# Side-chain swaps in a minibinder against a plasmid stabilization protein

The target was a plasmid stabilization system protein from Methanolacinia.

Target sequence: MNNIFSLVYGTDFKLKLKKICRNDKRFCNQIENKIVLIQENPKSGKAMKSVLKGTRRIHAGHYAIFYGIDYETRKIILMNIGHYDRLYTKK

Starting binder sequence: MIEAVKRELRRQYGERPKGALGPVDDIAPLVKRYAAEKGKVTEEDERLLIEEFIEIQEDFEAELAAEAQ

Predicted structure:
Amino acid sequence: MNNIFSLVYGTDFKLKLKKICRNDKRFCNQIENKIVLIQENPKSGKAMKSVLKGTRRIHAGHYAIFYGIDYETRKIILMNIGHYDRLYTKK
Amino acid sequence: MIEAVKRELRRQYGERPKGALGPVDDIAPLVKRYAAEKGKVTEEDERLLIEEFIEIQEDFEAELAAEAQ
Repeated sequence: MNNIFSLVYGTDFKLKLKKICRNDKRFCNQIENKIVLIQENPKSGKAMKSVLKGTRRIHAGHYAIFYGIDYETRKIILMNIGHYDRLYTKK
Repeated sequence: MIEAVKRELRRQYGERPKGALGPVDDIAPLVKRYAAEKGKVTEEDERLLIEEFIEIQEDFEAELAAEAQ
């Protein structure tokens, strides 16, 4: 019985990962390490609510990985990568 | 719809250069998929999305602050 989830790379995720890995190897490695973590423990990311329900997020440096879990097919769907800008905050 | 969310977040938190409140543009494809599946995005859906983006921003900033410790 296979307990490890396989990976599906969404189009947006793949394109953004390619750009990040070309331009910033440090964050590329952090993202790849987090993908392994998600594969080993799919629920490690924080579940999103409301309109985004059914997706999860986990942070890798200045990036967030957005993914879903398909339990029937035992797949992790890597959907998108977000970038946080911390130049300005409410406070 | 995403532009309405950006406008409301900017109103609440002021003007910022780019990436004002985290990954709004980066989540846009997920929101578009939701809208396509539901057929309609309501005003309540927009309000809840704004609240979720605020929470995401706060969680991200808290995690970065904790990592700096």

All structures and effects on binding were computed rather than measured, and are best read as plausible estimates.

1. The swap I56Y, in binder helix 3, had a negative predicted effect relative to the starting design. Isoleucine had rested against target R57 and Y84, whereas the variant could not be placed reliably. The larger ring may have crowded this site.

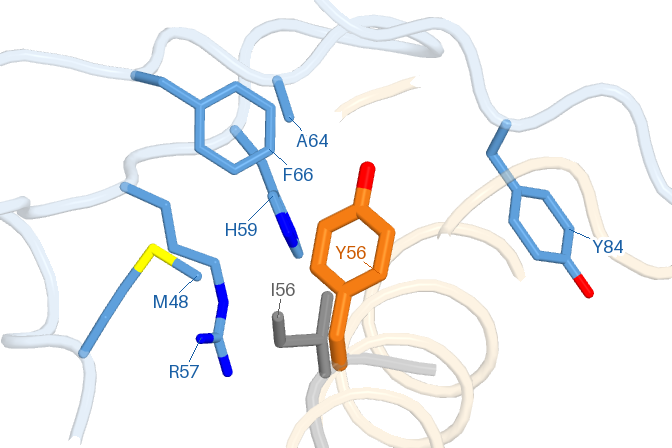
I56Y (old side chain gray, new orange) with target R57, F66 and Y84 (blue). Throughout, dashed lines are the polar contacts of just the one model drawn; the text counts only contacts that most of the models share.

2. For F60V, also in helix 3 of the starting design, the predicted effect was strongly negative. Phenylalanine had contacted target H59, H62 and Y84, and no dependable binding arrangement emerged with valine, which was probably too short to span these rings.

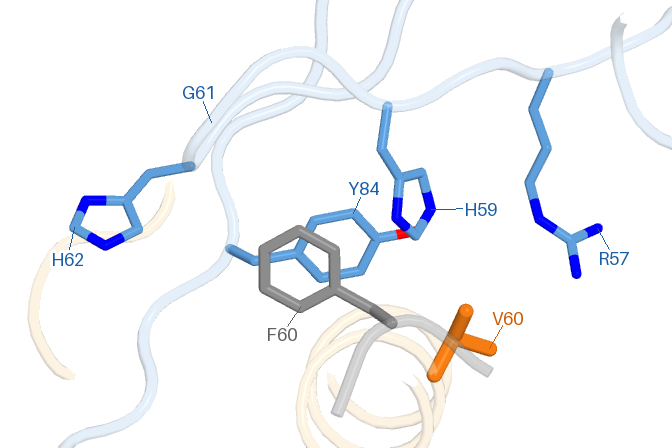
F60V overlaid on the earlier pose, with target H59, H62 and Y84.

3. Combining R16Y in a binder loop with G19H in helix 2 gave a strongly negative predicted effect. Arginine had leaned on target Y88, and glycine had grazed target D85. The variant's placement was uncertain, and neither swap could be blamed individually.

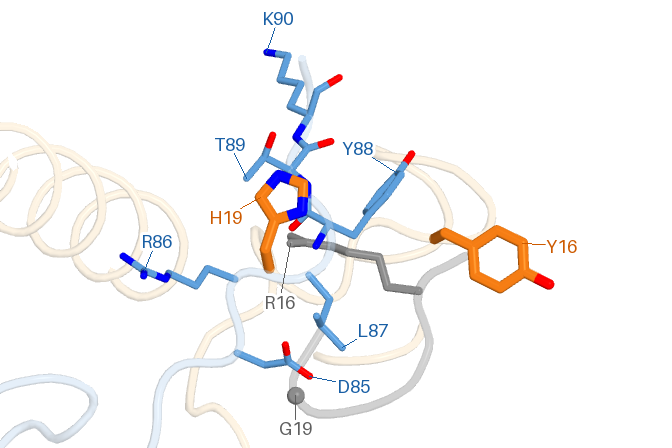
R16Y and G19H overlaid on the earlier pose, with target D85 and Y88.

4. The predicted effect of P23V, in binder helix 2, was positive. Valine kept proline's contacts with target F66 and Y84, reached target G82 and formed a backbone hydrogen bond with target H83. Unlike proline, valine has a backbone NH to donate, which may have helped. The binder shifted, bringing its V31 against target L52 and giving up loop contacts with target Y88 and K90. This design became the running best.

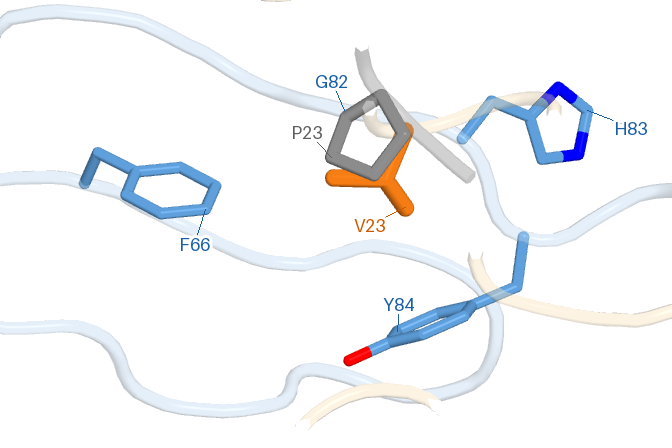
P23V with target F66, G82, H83 and Y84.

5. D59Y, in binder helix 3, produced a strongly negative predicted effect. Aspartate had formed salt bridges with target K46 and R57, while tyrosine lay against target H59 in a shifted complex. Removing a negative charge from this basic patch was the likely cost.

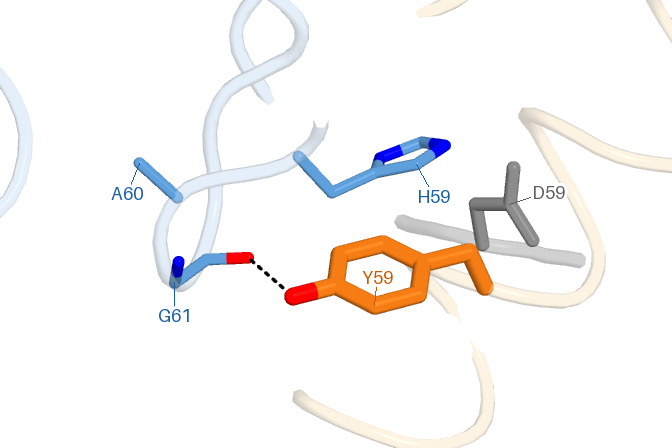
D59Y, with the old binder overlaid on the new pose, beside target H59, A60 and G61.

6. Together, L21N in binder helix 2 and L49F in helix 3 had a negative predicted effect. Position 21 went from having no steady partner to brushing target D85, and position 49 moved from target L52 to V51. Binder L30 also lost target F66. Disturbed nonpolar packing may have contributed, but the swaps were not tested separately.

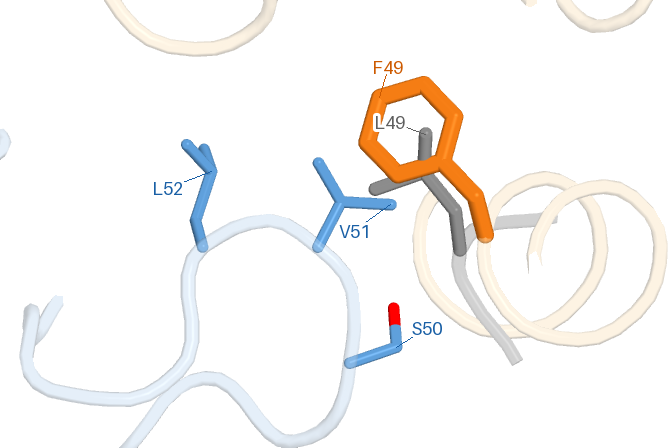
L49F with target S50, V51 and L52.

7. With A35G, in binder helix 2, the predicted effect was negative. A faint contact with target V51 disappeared, as did binder V23's backbone bond to target H83 and binder E55's salt bridge to target R57. Glycine's flexibility may have loosened the helix.

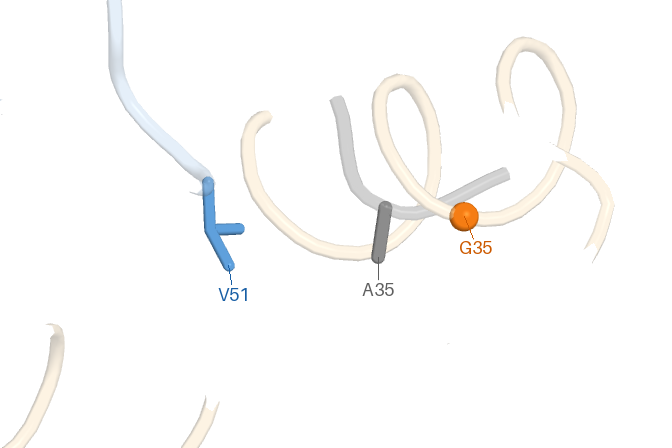
A35G with target V51.

8. E52W, in binder helix 3, had a strongly negative predicted effect. Glutamate had lain along target M48 and K49, hydrogen bonding to the latter's backbone. The variant had no trustworthy placement, perhaps because tryptophan was too bulky and could not accept that bond.

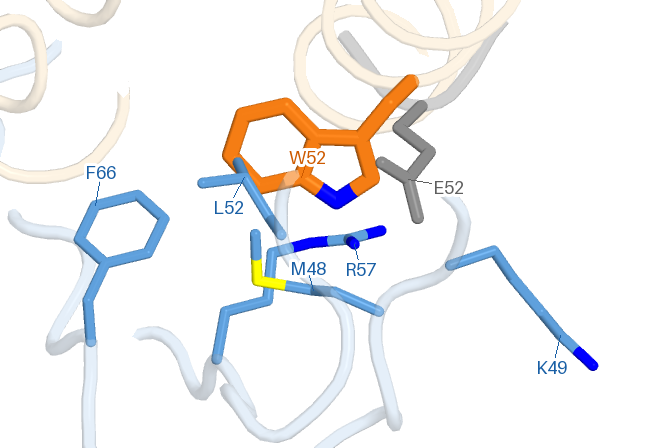
E52W with target M48, K49 and L52.

9. For Q57F, in binder helix 3, the predicted effect was strongly positive. Glutamine had no steady partner, and phenylalanine only skimmed target Y84, too little to explain the gain. Elsewhere, binder F60 gained target H59 and Y63, and binder D25 hydrogen bonded to target Y88, although binder V23 lost its backbone bond. The benefit may therefore have been indirect. Q57F joined P23V in the running best.

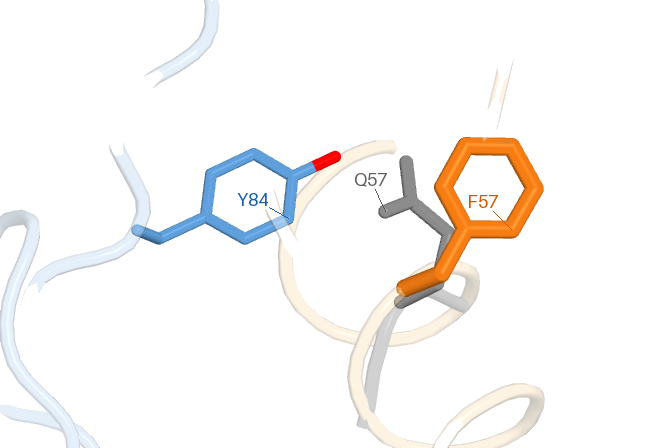
Q57F with target Y84.

10. The swap L30N, in binder helix 2, gave a strongly negative predicted effect. Leucine had nestled among target L52, F66 and M79, whereas asparagine hydrogen bonded to target N80. That bond apparently could not compensate for leaving a hydrophobic patch uncovered.

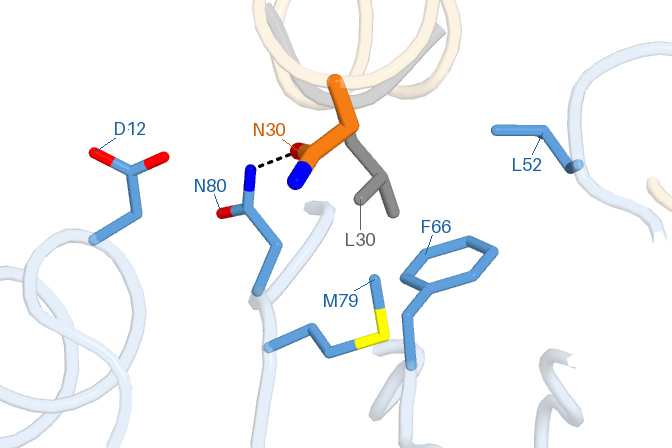
L30N with target L52, F66, M79 and N80.

11. When D26W in binder helix 2 was paired with I56E in helix 3, the predicted effect was strongly negative. Aspartate had touched target G82 and hydrogen bonded with target K16 and H83, while isoleucine had rested on target R57. No reliable complex emerged. Bulk at 26, charge at 56 or both could have been responsible.

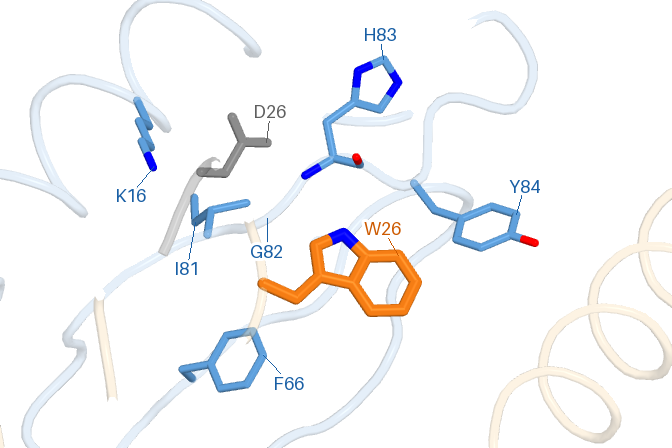
D26W overlaid on the earlier pose, with target K16, G82 and H83.

12. R33K, in binder helix 2, had a strongly negative predicted effect. Arginine had only grazed target M79, and lysine made no lasting contact. Binder D25 lost target Y88, and binder F60 lost target H59 and Y63. The local contacts did not explain so large a penalty for a swap that preserved charge.

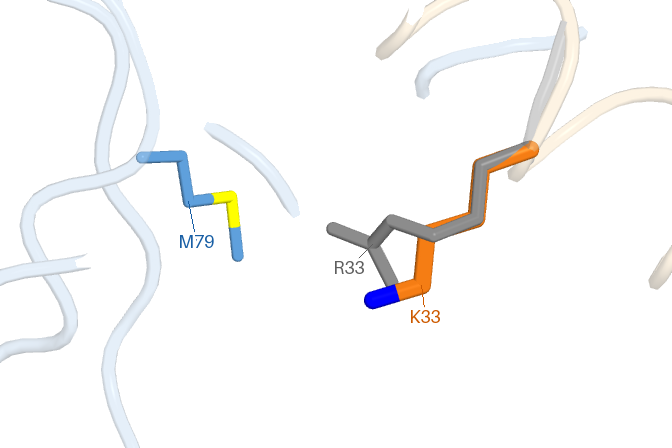
R33K with target M79.

13. The predicted effect of L30Q in binder helix 2, made with F57L in helix 3, was strongly negative. Glutamine kept target M79 and hydrogen bonded to target N80 but lost target L52 and F66. Leucine at 57 sat against target Y84. The result fitted a need for a nonpolar residue at 30, though either swap could have contributed.

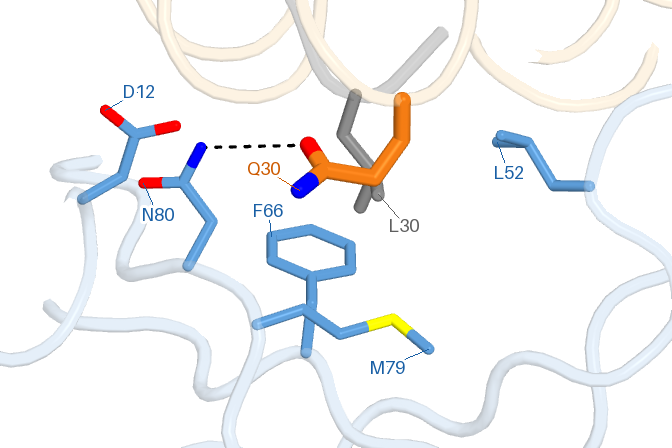
L30Q with target L52, F66, M79 and N80.

14. With E61K, in binder helix 3, the predicted effect was strongly negative. Glutamate had hydrogen bonded to target Y84 and formed a salt bridge with target R86. Lysine held neither, plausibly because the arginine repelled its positive charge.

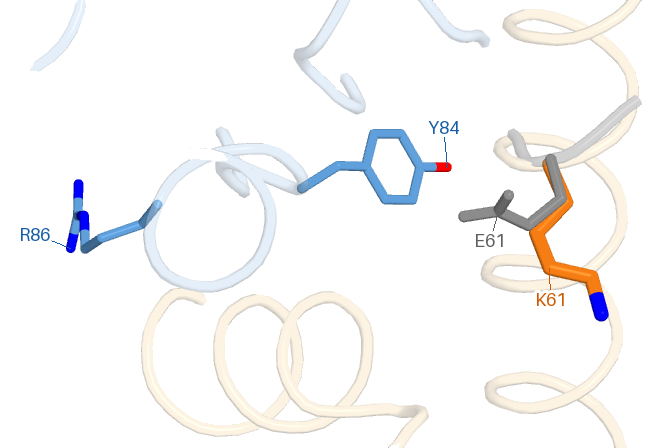
E61K with target Y84 and R86.

15. K18E and V23F, both in binder helix 2, together had a positive predicted effect. Position 18 exchanged packing against target Y88 for a backbone hydrogen bond with it. Phenylalanine at 23 kept target F66 and G82, left Y84 and reached A64 and H83, perhaps filling that surface more fully. Binder Y13 also settled against target T89, K90 and K91, while binder L21 and D25 lost target Y88. Neither swap could be credited alone, and both entered the running best.

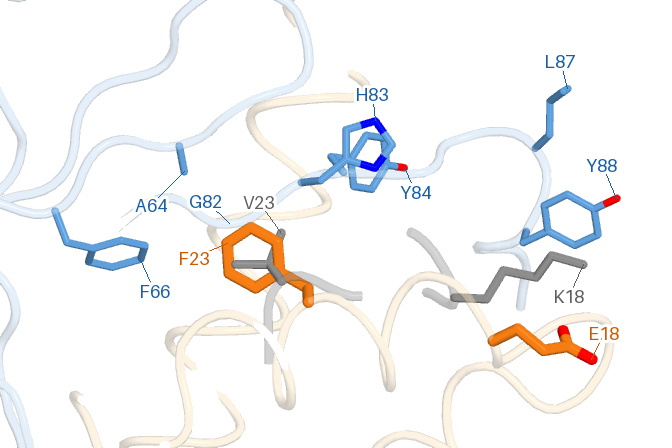
V23F and K18E with target A64, F66, G82, H83 and Y88.

16. Pairing L30K in binder helix 2 with L49D in helix 3 produced a strongly negative predicted effect. Lysine abandoned target L52, F66 and M79. Aspartate stayed against target V51, adding hydrogen bonds to its backbone and to target S50. Placing charges beside hydrophobic residues probably outweighed those bonds, although each swap's share was unresolved.

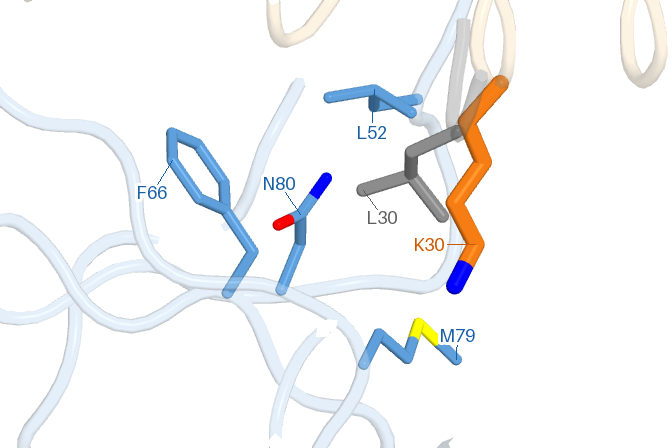
L30K with target L52, F66 and M79.

17. For F60M, in binder helix 3, the predicted effect was roughly neutral. Methionine retained target H59, H62, Y63 and Y84 but not A64. Set beside the earlier valine swap, this suggested that nonpolar reach mattered more than an aromatic ring. The running best kept F60.

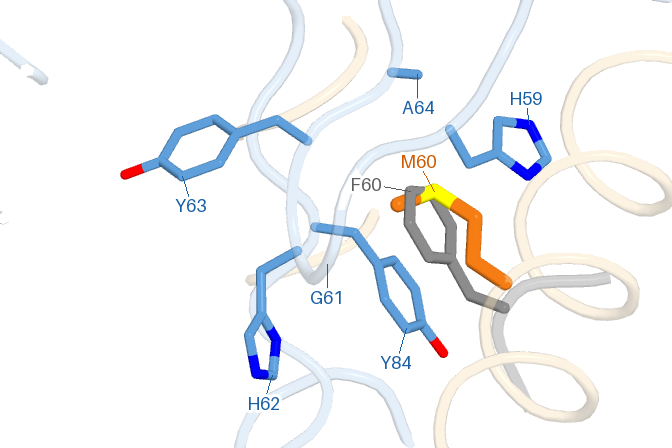
F60M with target H59, H62, Y63 and Y84.

18. Y13H in a binder loop, combined with D45S in helix 3, had a strongly negative predicted effect. Histidine lost tyrosine's contacts with target T89, K90 and K91, and binder E15 and R16 lost bonds to target K90 and L87, respectively. Serine preserved the backbone hydrogen bond to target S50. This pointed toward the loop swap without isolating it.

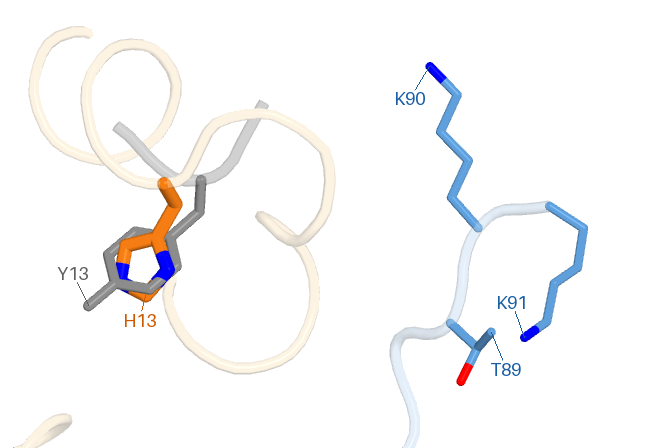
Y13H with target T89, K90 and K91.

The overall best design came from trial 15 and differed from the start by K18E, P23F (by way of valine) and Q57F. Their combined predicted effect was strongly positive, and the interface was modelled with confidence.

Final binder sequence: MIEAVKRELRRQYGERPEGALGFVDDIAPLVKRYAAEKGKVTEEDERLLIEEFIEIFEDFEAELAAEAQ

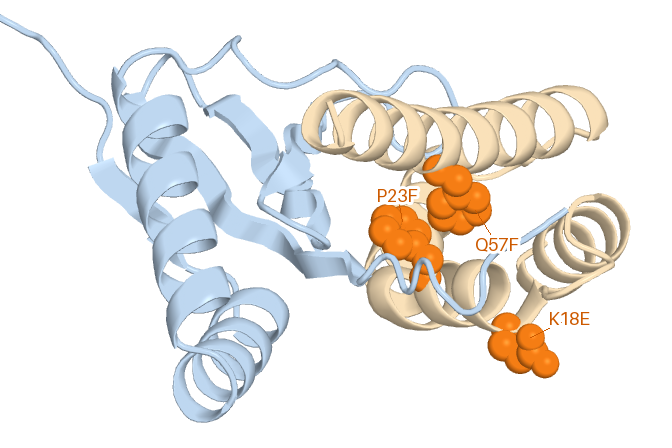
The final complex, with the target pale blue, the binder pale orange and side chains that differ from the start as orange spheres.

Against this target, the predictions favored a nonpolar center. It comprised leucine at binder position 30 against target L52, F66 and M79, and valine or phenylalanine at 23 beside target F66, the phenylalanine having been tried only with E18. Toward target Y84, they favored phenylalanine at binder position 57 and a long nonpolar side chain, phenylalanine or methionine, at 60. Isoleucine was preferred to tyrosine at 56.

Around that center, the predictions favored acidic binder residues: E52 at the backbone of target K49, D59 facing target K46 and R57, and E61 facing target R86. They also favored keeping binder R33 and A35 despite their sparse contacts, while support for binder Y13 and D26 came only from paired swaps. They disfavored polar residues at binder position 30, a short side chain at 60, aromatic replacements at 52 and 59, and charge reversal at 61.